# Recognition of a DUF4387 domain-containing protein by a helical minibinder

The surface that this minibinder covered on its target, a DUF4387 domain-containing protein from Alphaproteobacteria, was made of β-strands and an adjoining loop. It mixed basic arginine and lysine side chains with aromatic and aliphatic groups and a few carboxylates. All structures described here were computed, and every effect on binding came from a calculation rather than a measurement.

Target sequence: MGRLGDAVRAVRSKNAGPFMVTVDIFCDTDAAFQWVNAAVSTAAVARLYRVDPERVGRYELPEIRAVKFSFPRPVPQGSRGDRDMHGAQWAVLLAEAEFEEPGQ

Starting binder sequence, 89 residues: SMRYLIDFIADDDGGEPSQTLALAAAALEENYGSQLPPEVREAIQLFVIQVQENAQSPDPNDEDDRRTLRYLFRRLQRALRAFRREEQQ

In silico complex, binder last:
């Protein structure tokens, strides 16, 4: 088991309009990218964020060694009137998650 | 027309993808989405979403944001060129 944030270059999240969130995983090497593809499933992301797996989009961006996930925002943006960017906290949850290391 | 929007996007040779291109891509999906193959529709969706994400970025010069946007735009152009070529056959 290994912490995702230790194995990849970055995990970034952003709001995509008021109702959707995106989370990107950026890798430095082809090996890391292949490991992410094998270890970080749509189902695992859905369980982490407590969203319906049928509502999670998964997009592999091989030429830039990135994987993008999209899903419905559990709490609508602006529900508190706060100007803070709510998107960054989603990346922290994924970066702290542990996944099975390849060949182990 | 569908043809005009496809040509406007696919034949763009500018530097950085613009908001105008995102509006054209959104219009293509909204007005003609049922006539587009799934790979074109996915490429449109990814490009439009990425423009929105980059507009909310705290650093407008973030290299990951710019690289992702350029990649998704080129992916959209390739899908549109392939679709246009098949329509001519």

The binder met this surface with its third and fourth helices and the loop between them. Helix 3 lay against target Tyr59, Lys68, Thr22 and Lys14, while helix 4 ran from target Arg9 and Arg12 toward Ile64, Leu61 and Glu63. Each variant was made from, and compared with, the best design up to that point, called the parent.

## L72M

The L72M mutation in helix 4 was predicted to weaken binding. Binder Leu72 had only grazed target Leu61, whereas the longer methionine rested against Leu61 and Lys68. Elsewhere, the salt bridge between binder Arg78 and target Glu63 disappeared, a loss that may have outweighed the added packing. Leucine was retained.

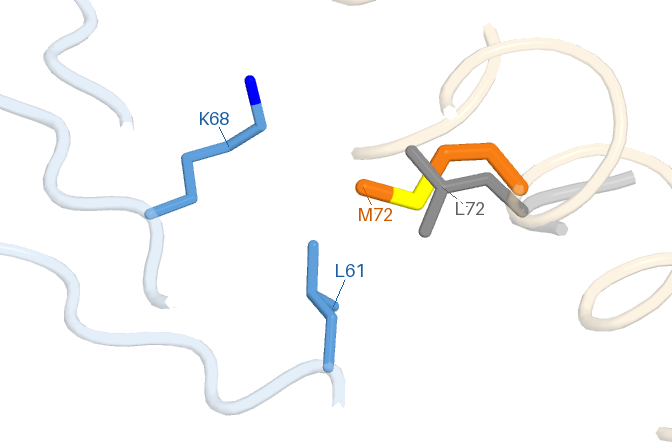
The L72M site with target Leu61 and Lys68, showing the old side chain in gray, the new one in orange and target residues in blue. Throughout, dashed lines are the polar contacts of just the one model drawn; the text follows the consensus of the predictions, so the two can differ.

## I49D/D65S/Y71F

The calculation strongly disfavored I49D/D65S/Y71F. In the parent, Ile49 of helix 3 brushed target Ala16 and Thr22. On helix 4, Asp65 formed salt bridges with target Arg12 and Lys14, and Tyr71 lay against target Leu61, Glu63 and Ile64. The variant could not be placed reliably on the target, so its contacts were unknown and no single mutation could be blamed.

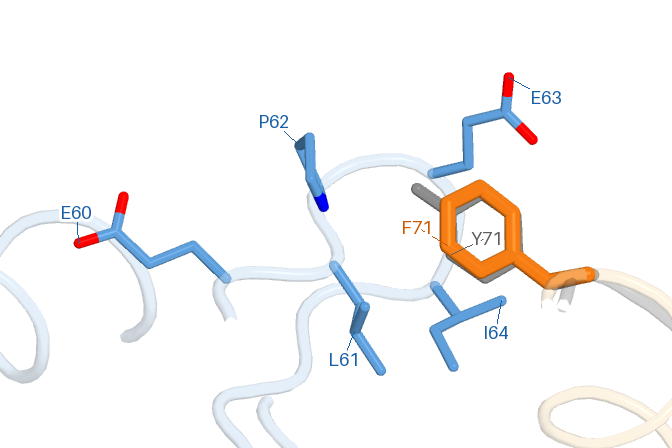
The Y71F mutation beside the target segment from Glu60 to Ile64.

## D64Y

For D64Y, near the start of helix 4, the predicted effect was negative. Binder Asp64 had formed salt bridges with target Arg9 and Arg12 while touching Phe26. Tyrosine hydrogen-bonded to Arg9 and spread across Arg9, Ala10, Arg12 and Phe26, and binder Arg67 no longer sat near the like charge of target Arg9. These gains apparently did not make up for removing a carboxylate from between the arginines.

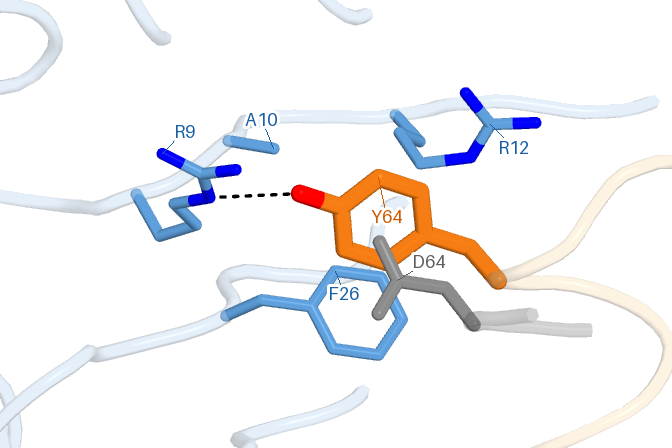
The D64Y mutation among target Arg9, Ala10, Arg12 and Phe26.

## P17S

P17S, in a binder loop, was predicted to strengthen binding, and the variant became the parent. Neither proline nor serine made lasting contact with the target, but binder Gln52 now reached target Ala16. Replacing proline frees the backbone and might have let the helices settle differently, although the contacts did not establish a cause.

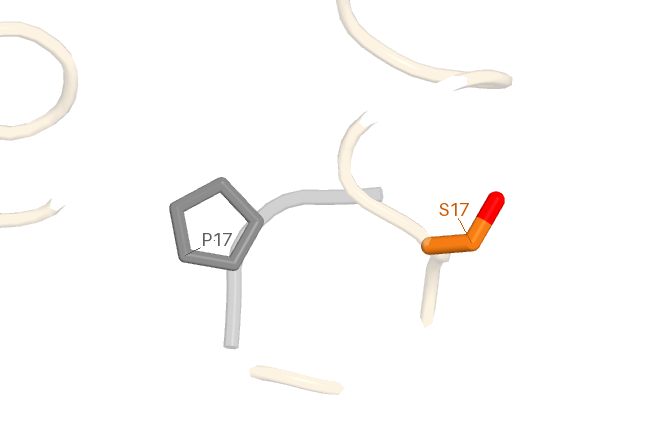
The P17S site, with the old binder superimposed on the new pose and no target residue near enough to draw.

## Q56N/D62E/D64Q

Together, Q56N/D62E/D64Q were predicted to diminish binding sharply. In helix 3, binder Gln56 had leaned on target Asn15, and asparagine hydrogen-bonded to that residue's backbone instead. In the binder loop, Glu62 preserved the salt bridge that aspartate had made with target Arg12. Binder Gln64 still touched target Phe26, but offered a neutral hydrogen bond to Arg9 in place of ion pairing with Arg9 and Arg12. That lost charge was a plausible cause, in keeping with D64Y, though it was not isolated here.

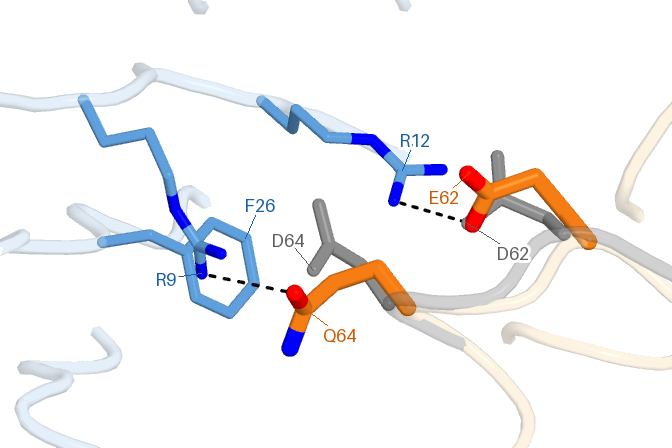
The D64Q and D62E mutations with target Arg9, Arg12 and Phe26.

## L46V/D62W/T68E

The predicted effect of L46V/D62W/T68E was strongly negative. In helix 3, Val46 kept leucine's contact with target Tyr59 and also touched Lys68. Binder Trp62 gave up the salt bridge to target Arg12 and rested on Lys14. In helix 4, Thr68 had contacted target Ile64; glutamate kept that contact, reached Phe26 and paired with target Lys68, but came close to the negative charge of target Asp24.

Elsewhere, binder Ile49 and Gln56 gained contacts with target Tyr59 and Gly17, respectively, while binder Gln45 lost its hydrogen bond to Tyr59. The missing ion pair and the crowding of carboxylates may both have contributed.

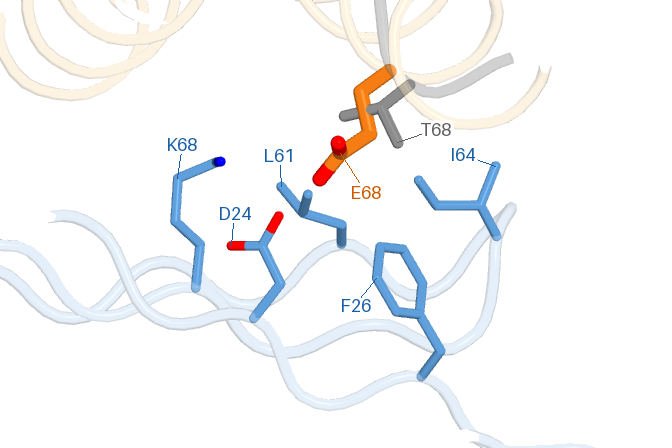
The T68E mutation with target Asp24, Phe26, Leu61, Ile64 and Lys68.

## D64P

D64P was heavily disfavored by the calculation. Proline merely touched target Arg12, giving up aspartate's salt bridges to Arg9 and Arg12 and its contact with Phe26. Binder Gln56 gained a contact with target Gly17, but binder Gln45 lost its hydrogen bond to target Tyr59, and binder Arg67 parted from target Ile64. Besides removing the charge, the rigid ring may have altered how helix 4 sat on the surface.

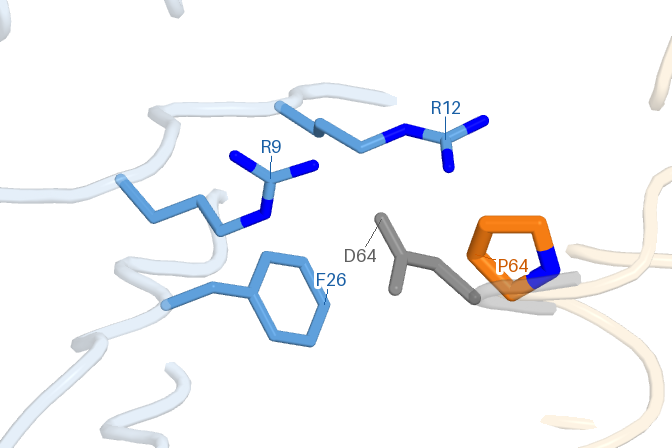
The D64P mutation facing target Arg9, Arg12 and Phe26.

## I49M

In helix 3, I49M was predicted to boost binding, and it joined P17S in the parent. Isoleucine had made only glancing contact with target Ala16 and Thr22, whereas methionine settled against target Tyr59 and Ser70. Its longer, unbranched chain probably reached a surface that isoleucine could not, and a polarizable thioether is generally a good neighbor for an aromatic ring.

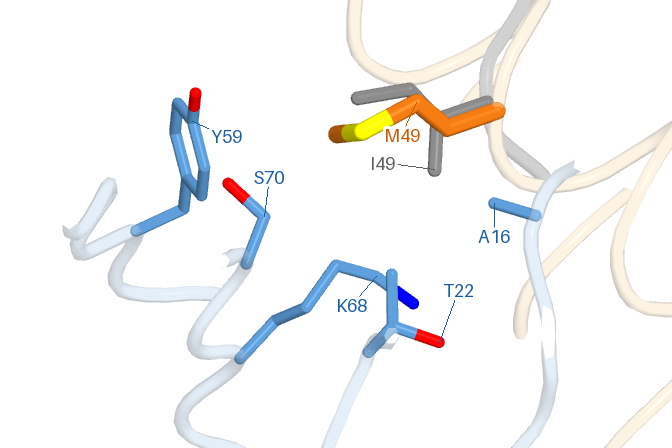
The I49M mutation with target Ala16, Thr22, Tyr59, Lys68 and Ser70.

## R3Q

R3Q left predicted binding essentially unchanged. This helix 1 position had no persistent contact with the target as either arginine or glutamine, so its charge appeared to matter little. The parent stayed as it was.

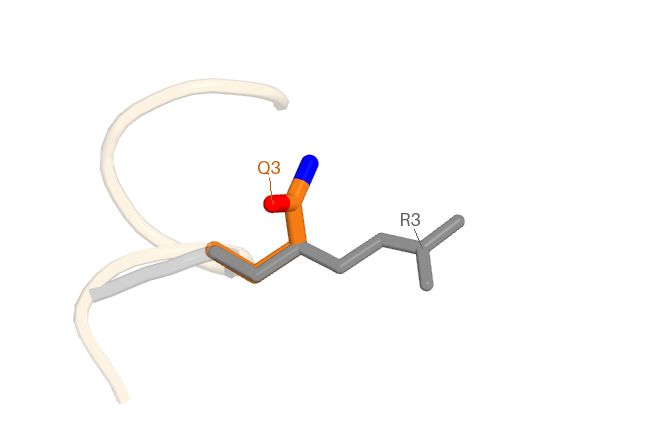
The R3Q site, with no target residue close enough to be shown.

## R3Q/L5Q/Q56D

The combination R3Q/L5Q/Q56D was favored by the calculation, and all three mutations were carried forward. Binder positions 3 and 5, in helix 1, did not engage the target before or after. At binder position 56, glutamine's simple contact with target Asn15 became a hydrogen bond from aspartate, whose carboxylate is a good acceptor. This was the most direct explanation, and R3Q alone had been neutral, but an indirect contribution from the helix 1 mutations could not be excluded.

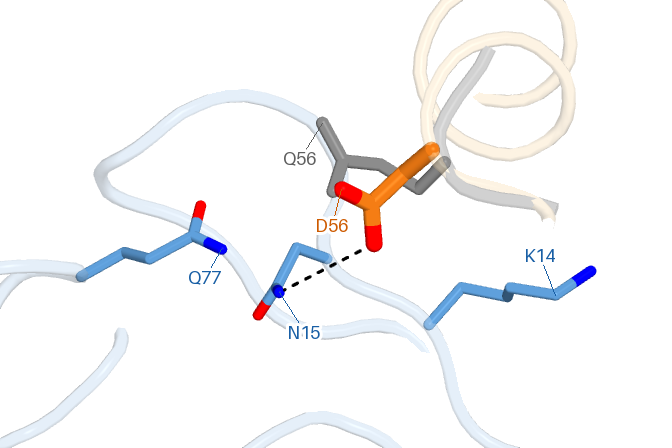
The Q56D mutation near target Lys14, Asn15 and Gln77.

## L46N

L46N was predicted to weaken binding greatly. In this parent, Leu46 nestled among target Tyr59, Leu61 and Lys68, whereas asparagine touched only Tyr59. Binder Gln45 lost its hydrogen bond to that tyrosine, and binder Met49 exchanged its contact with the same residue for one with target Thr22. A polar amide seemed poorly suited to this largely nonpolar patch, and appeared to unsettle its neighbors on helix 3.

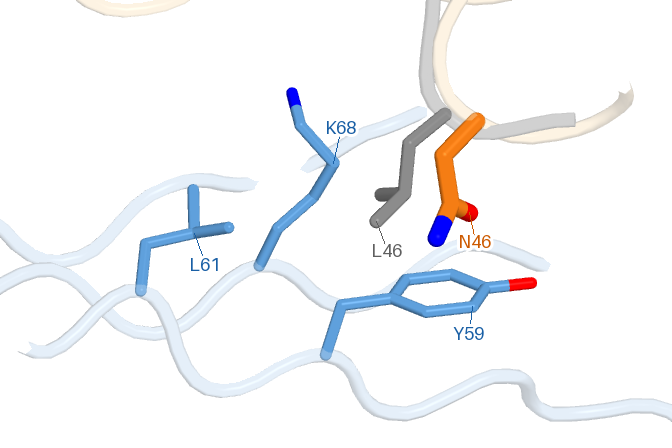
The L46N mutation against target Tyr59, Leu61 and Lys68.

## E42V/D64N/R78E

A large negative effect was predicted for E42V/D64N/R78E. In helix 3, Val42 lay against target Tyr59, as glutamate had. Binder Asn64 hydrogen-bonded to target Arg9 and touched Arg12, but lacked aspartate's salt bridges and its contact with Phe26. Farther along helix 4, reversing the charge of Arg78 removed its pairing with target Glu63, and binder Met49 also lost contact with target Ser70. The loss of ion pairs at separate points on helix 4 probably mattered, although the share of each mutation was unknown.

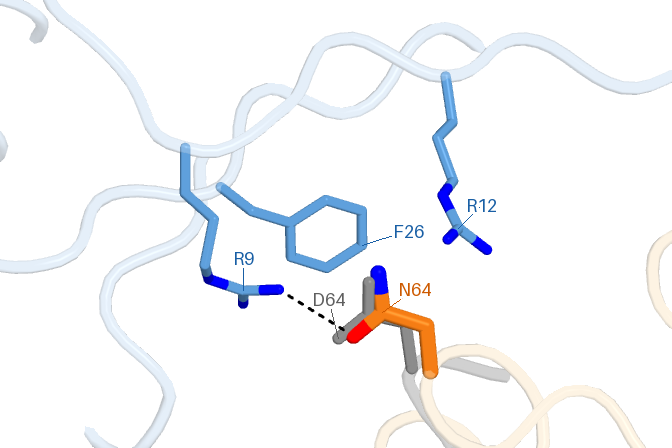
The D64N mutation with target Arg9, Arg12 and Phe26.

## Q50D

Q50D, in helix 3, was predicted to diminish binding markedly. The hydrogen bond from binder Gln50 to target Lys68 became a salt bridge, so the contacts alone did not explain the result. One possibility was that the new carboxylate was costly to desolvate and added excess negative charge near binder Glu53, which already paired with that lysine and lay close to target Asp24.

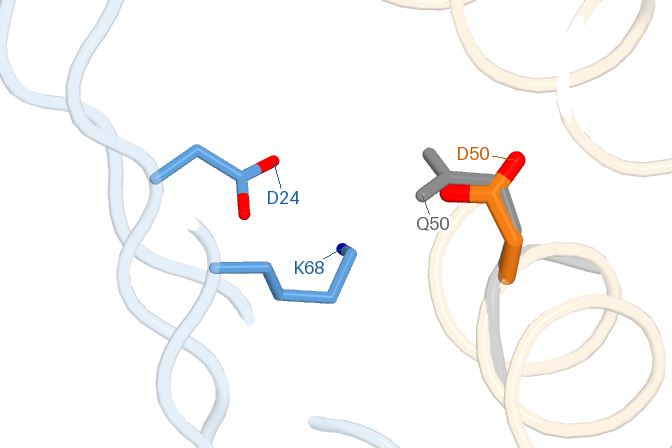
The Q50D mutation beside target Asp24 and Lys68.

## Q88G

The calculation was indifferent to Q88G, which was not retained. At the far end of helix 4, neither glutamine nor glycine held a contact with the target, consistent with a position outside the interface.

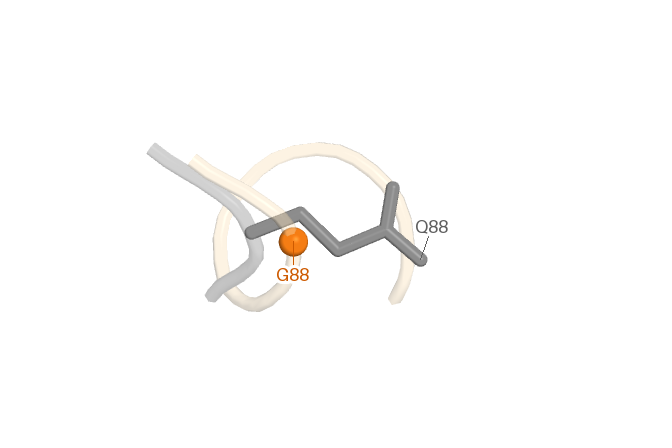
The Q88G site, with no target residue within drawing range.

## R75D

The charge reversal R75D in helix 4 was disfavored by the calculation. Binder Arg75 had donated a hydrogen bond to the backbone of target Glu60, whereas aspartate, shorter and lacking a side-chain donor, found no stable partner. Target Leu61 also lost its contact with binder Leu46 and gained one with binder Leu72. A long, positive side chain probably suited this acidic stretch of the target better.

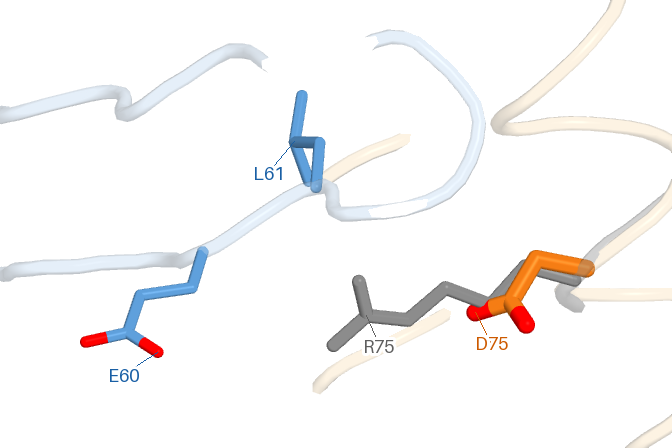
The R75D mutation with target Glu60 and Leu61.

## E53T

With E53T in helix 3, binding was predicted to weaken. Threonine preserved the packing against target Lys14, Ala16 and Thr22, but lost glutamate's hydrogen bond to Thr22 and salt bridge to target Lys68. Binder Leu46 also drew away from target Leu61. The polar interactions of Glu53 thus seemed to be worth more than relief from the nearby like charge of target Asp24.

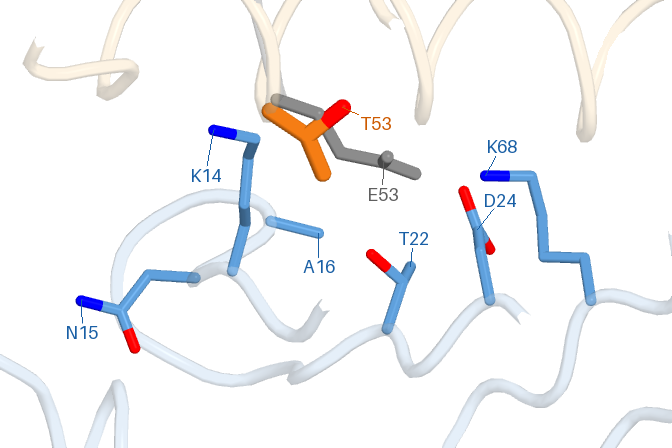
The E53T mutation among target Lys14, Asn15, Ala16, Thr22, Asp24 and Lys68.

## E42Y

E42Y had a negative predicted effect. Glutamate and tyrosine both rested on target Tyr59. Nearby, binder Gln45 gained packing against that ring, and binder Met49 traded target Ser70 for Thr22. These rearrangements offered no clear explanation.

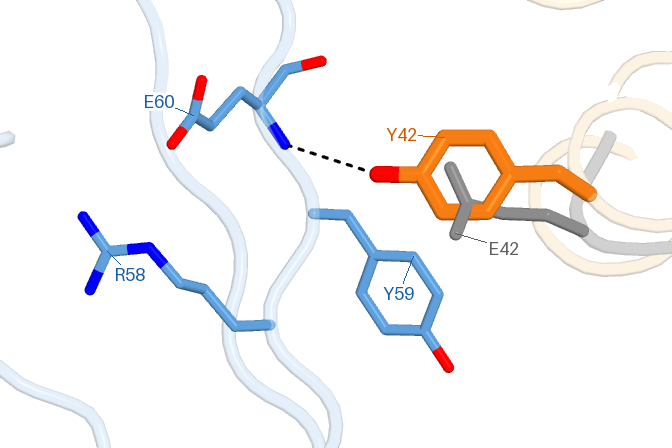
The E42Y mutation alongside target Arg58, Tyr59 and Glu60.

## The final design: R3Q/L5Q/P17S/I49M/Q56D

The best design overall carried R3Q/L5Q/P17S/I49M/Q56D. The calculation favored it over the starting binder by a wide margin, and its interface was modelled with confidence.

Final binder sequence: SMQYQIDFIADDDGGESSQTLALAAAALEENYGSQLPPEVREAIQLFVMQVQENADSPDPNDEDDRRTLRYLFRRLQRALRAFRREEQQ

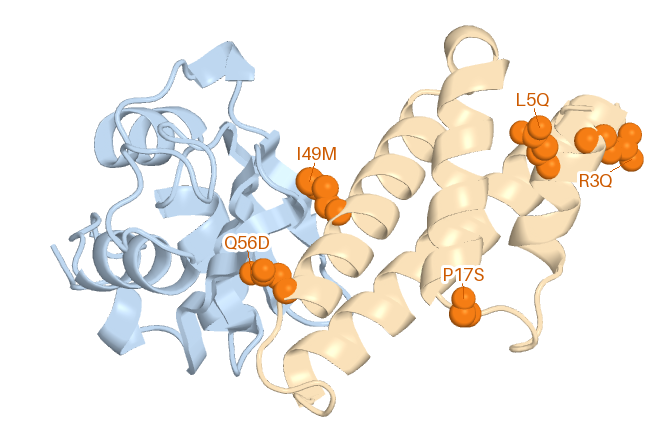
The whole final complex, with the target in pale blue, the binder in pale orange and the side chains that differ from the start as orange spheres.

## What the target asked of a binder

The predictions favored acidic side chains opposite target Arg9, Arg12 and Lys14, supplied by binder Asp62, Asp64 and Asp65. The case was clearest for Asp64, since every variant that removed its charge fared worse; the other two were changed only in combinations. Farther along helix 4 the preference reversed, with binder Arg75 reaching the backbone of target Glu60 and binder Arg78, never mutated alone, pairing with target Glu63. Between these charged regions, binder Thr68 and Tyr71 covered target Ile64.

On helix 3, the calculation favored nonpolar side chains around target Tyr59, namely leucine at position 46 and methionine at 49. Facing target Lys68, it preferred a neutral amide at binder position 50 and a long carboxylate at 53. Aspartate at binder position 56, hydrogen-bonded to target Asn15, belonged to a favored combination, and serine at loop position 17 appeared to help indirectly.

The changes to avoid, by these predictions, were neutralizing binder position 64 or placing proline there, making position 46 polar, shortening position 53, and putting aspartate at 50 or 75. Methionine at 72 and tyrosine at 42 were also disfavored. Added contact was no guarantee of stronger predicted binding, particularly when it came at the cost of an existing salt bridge.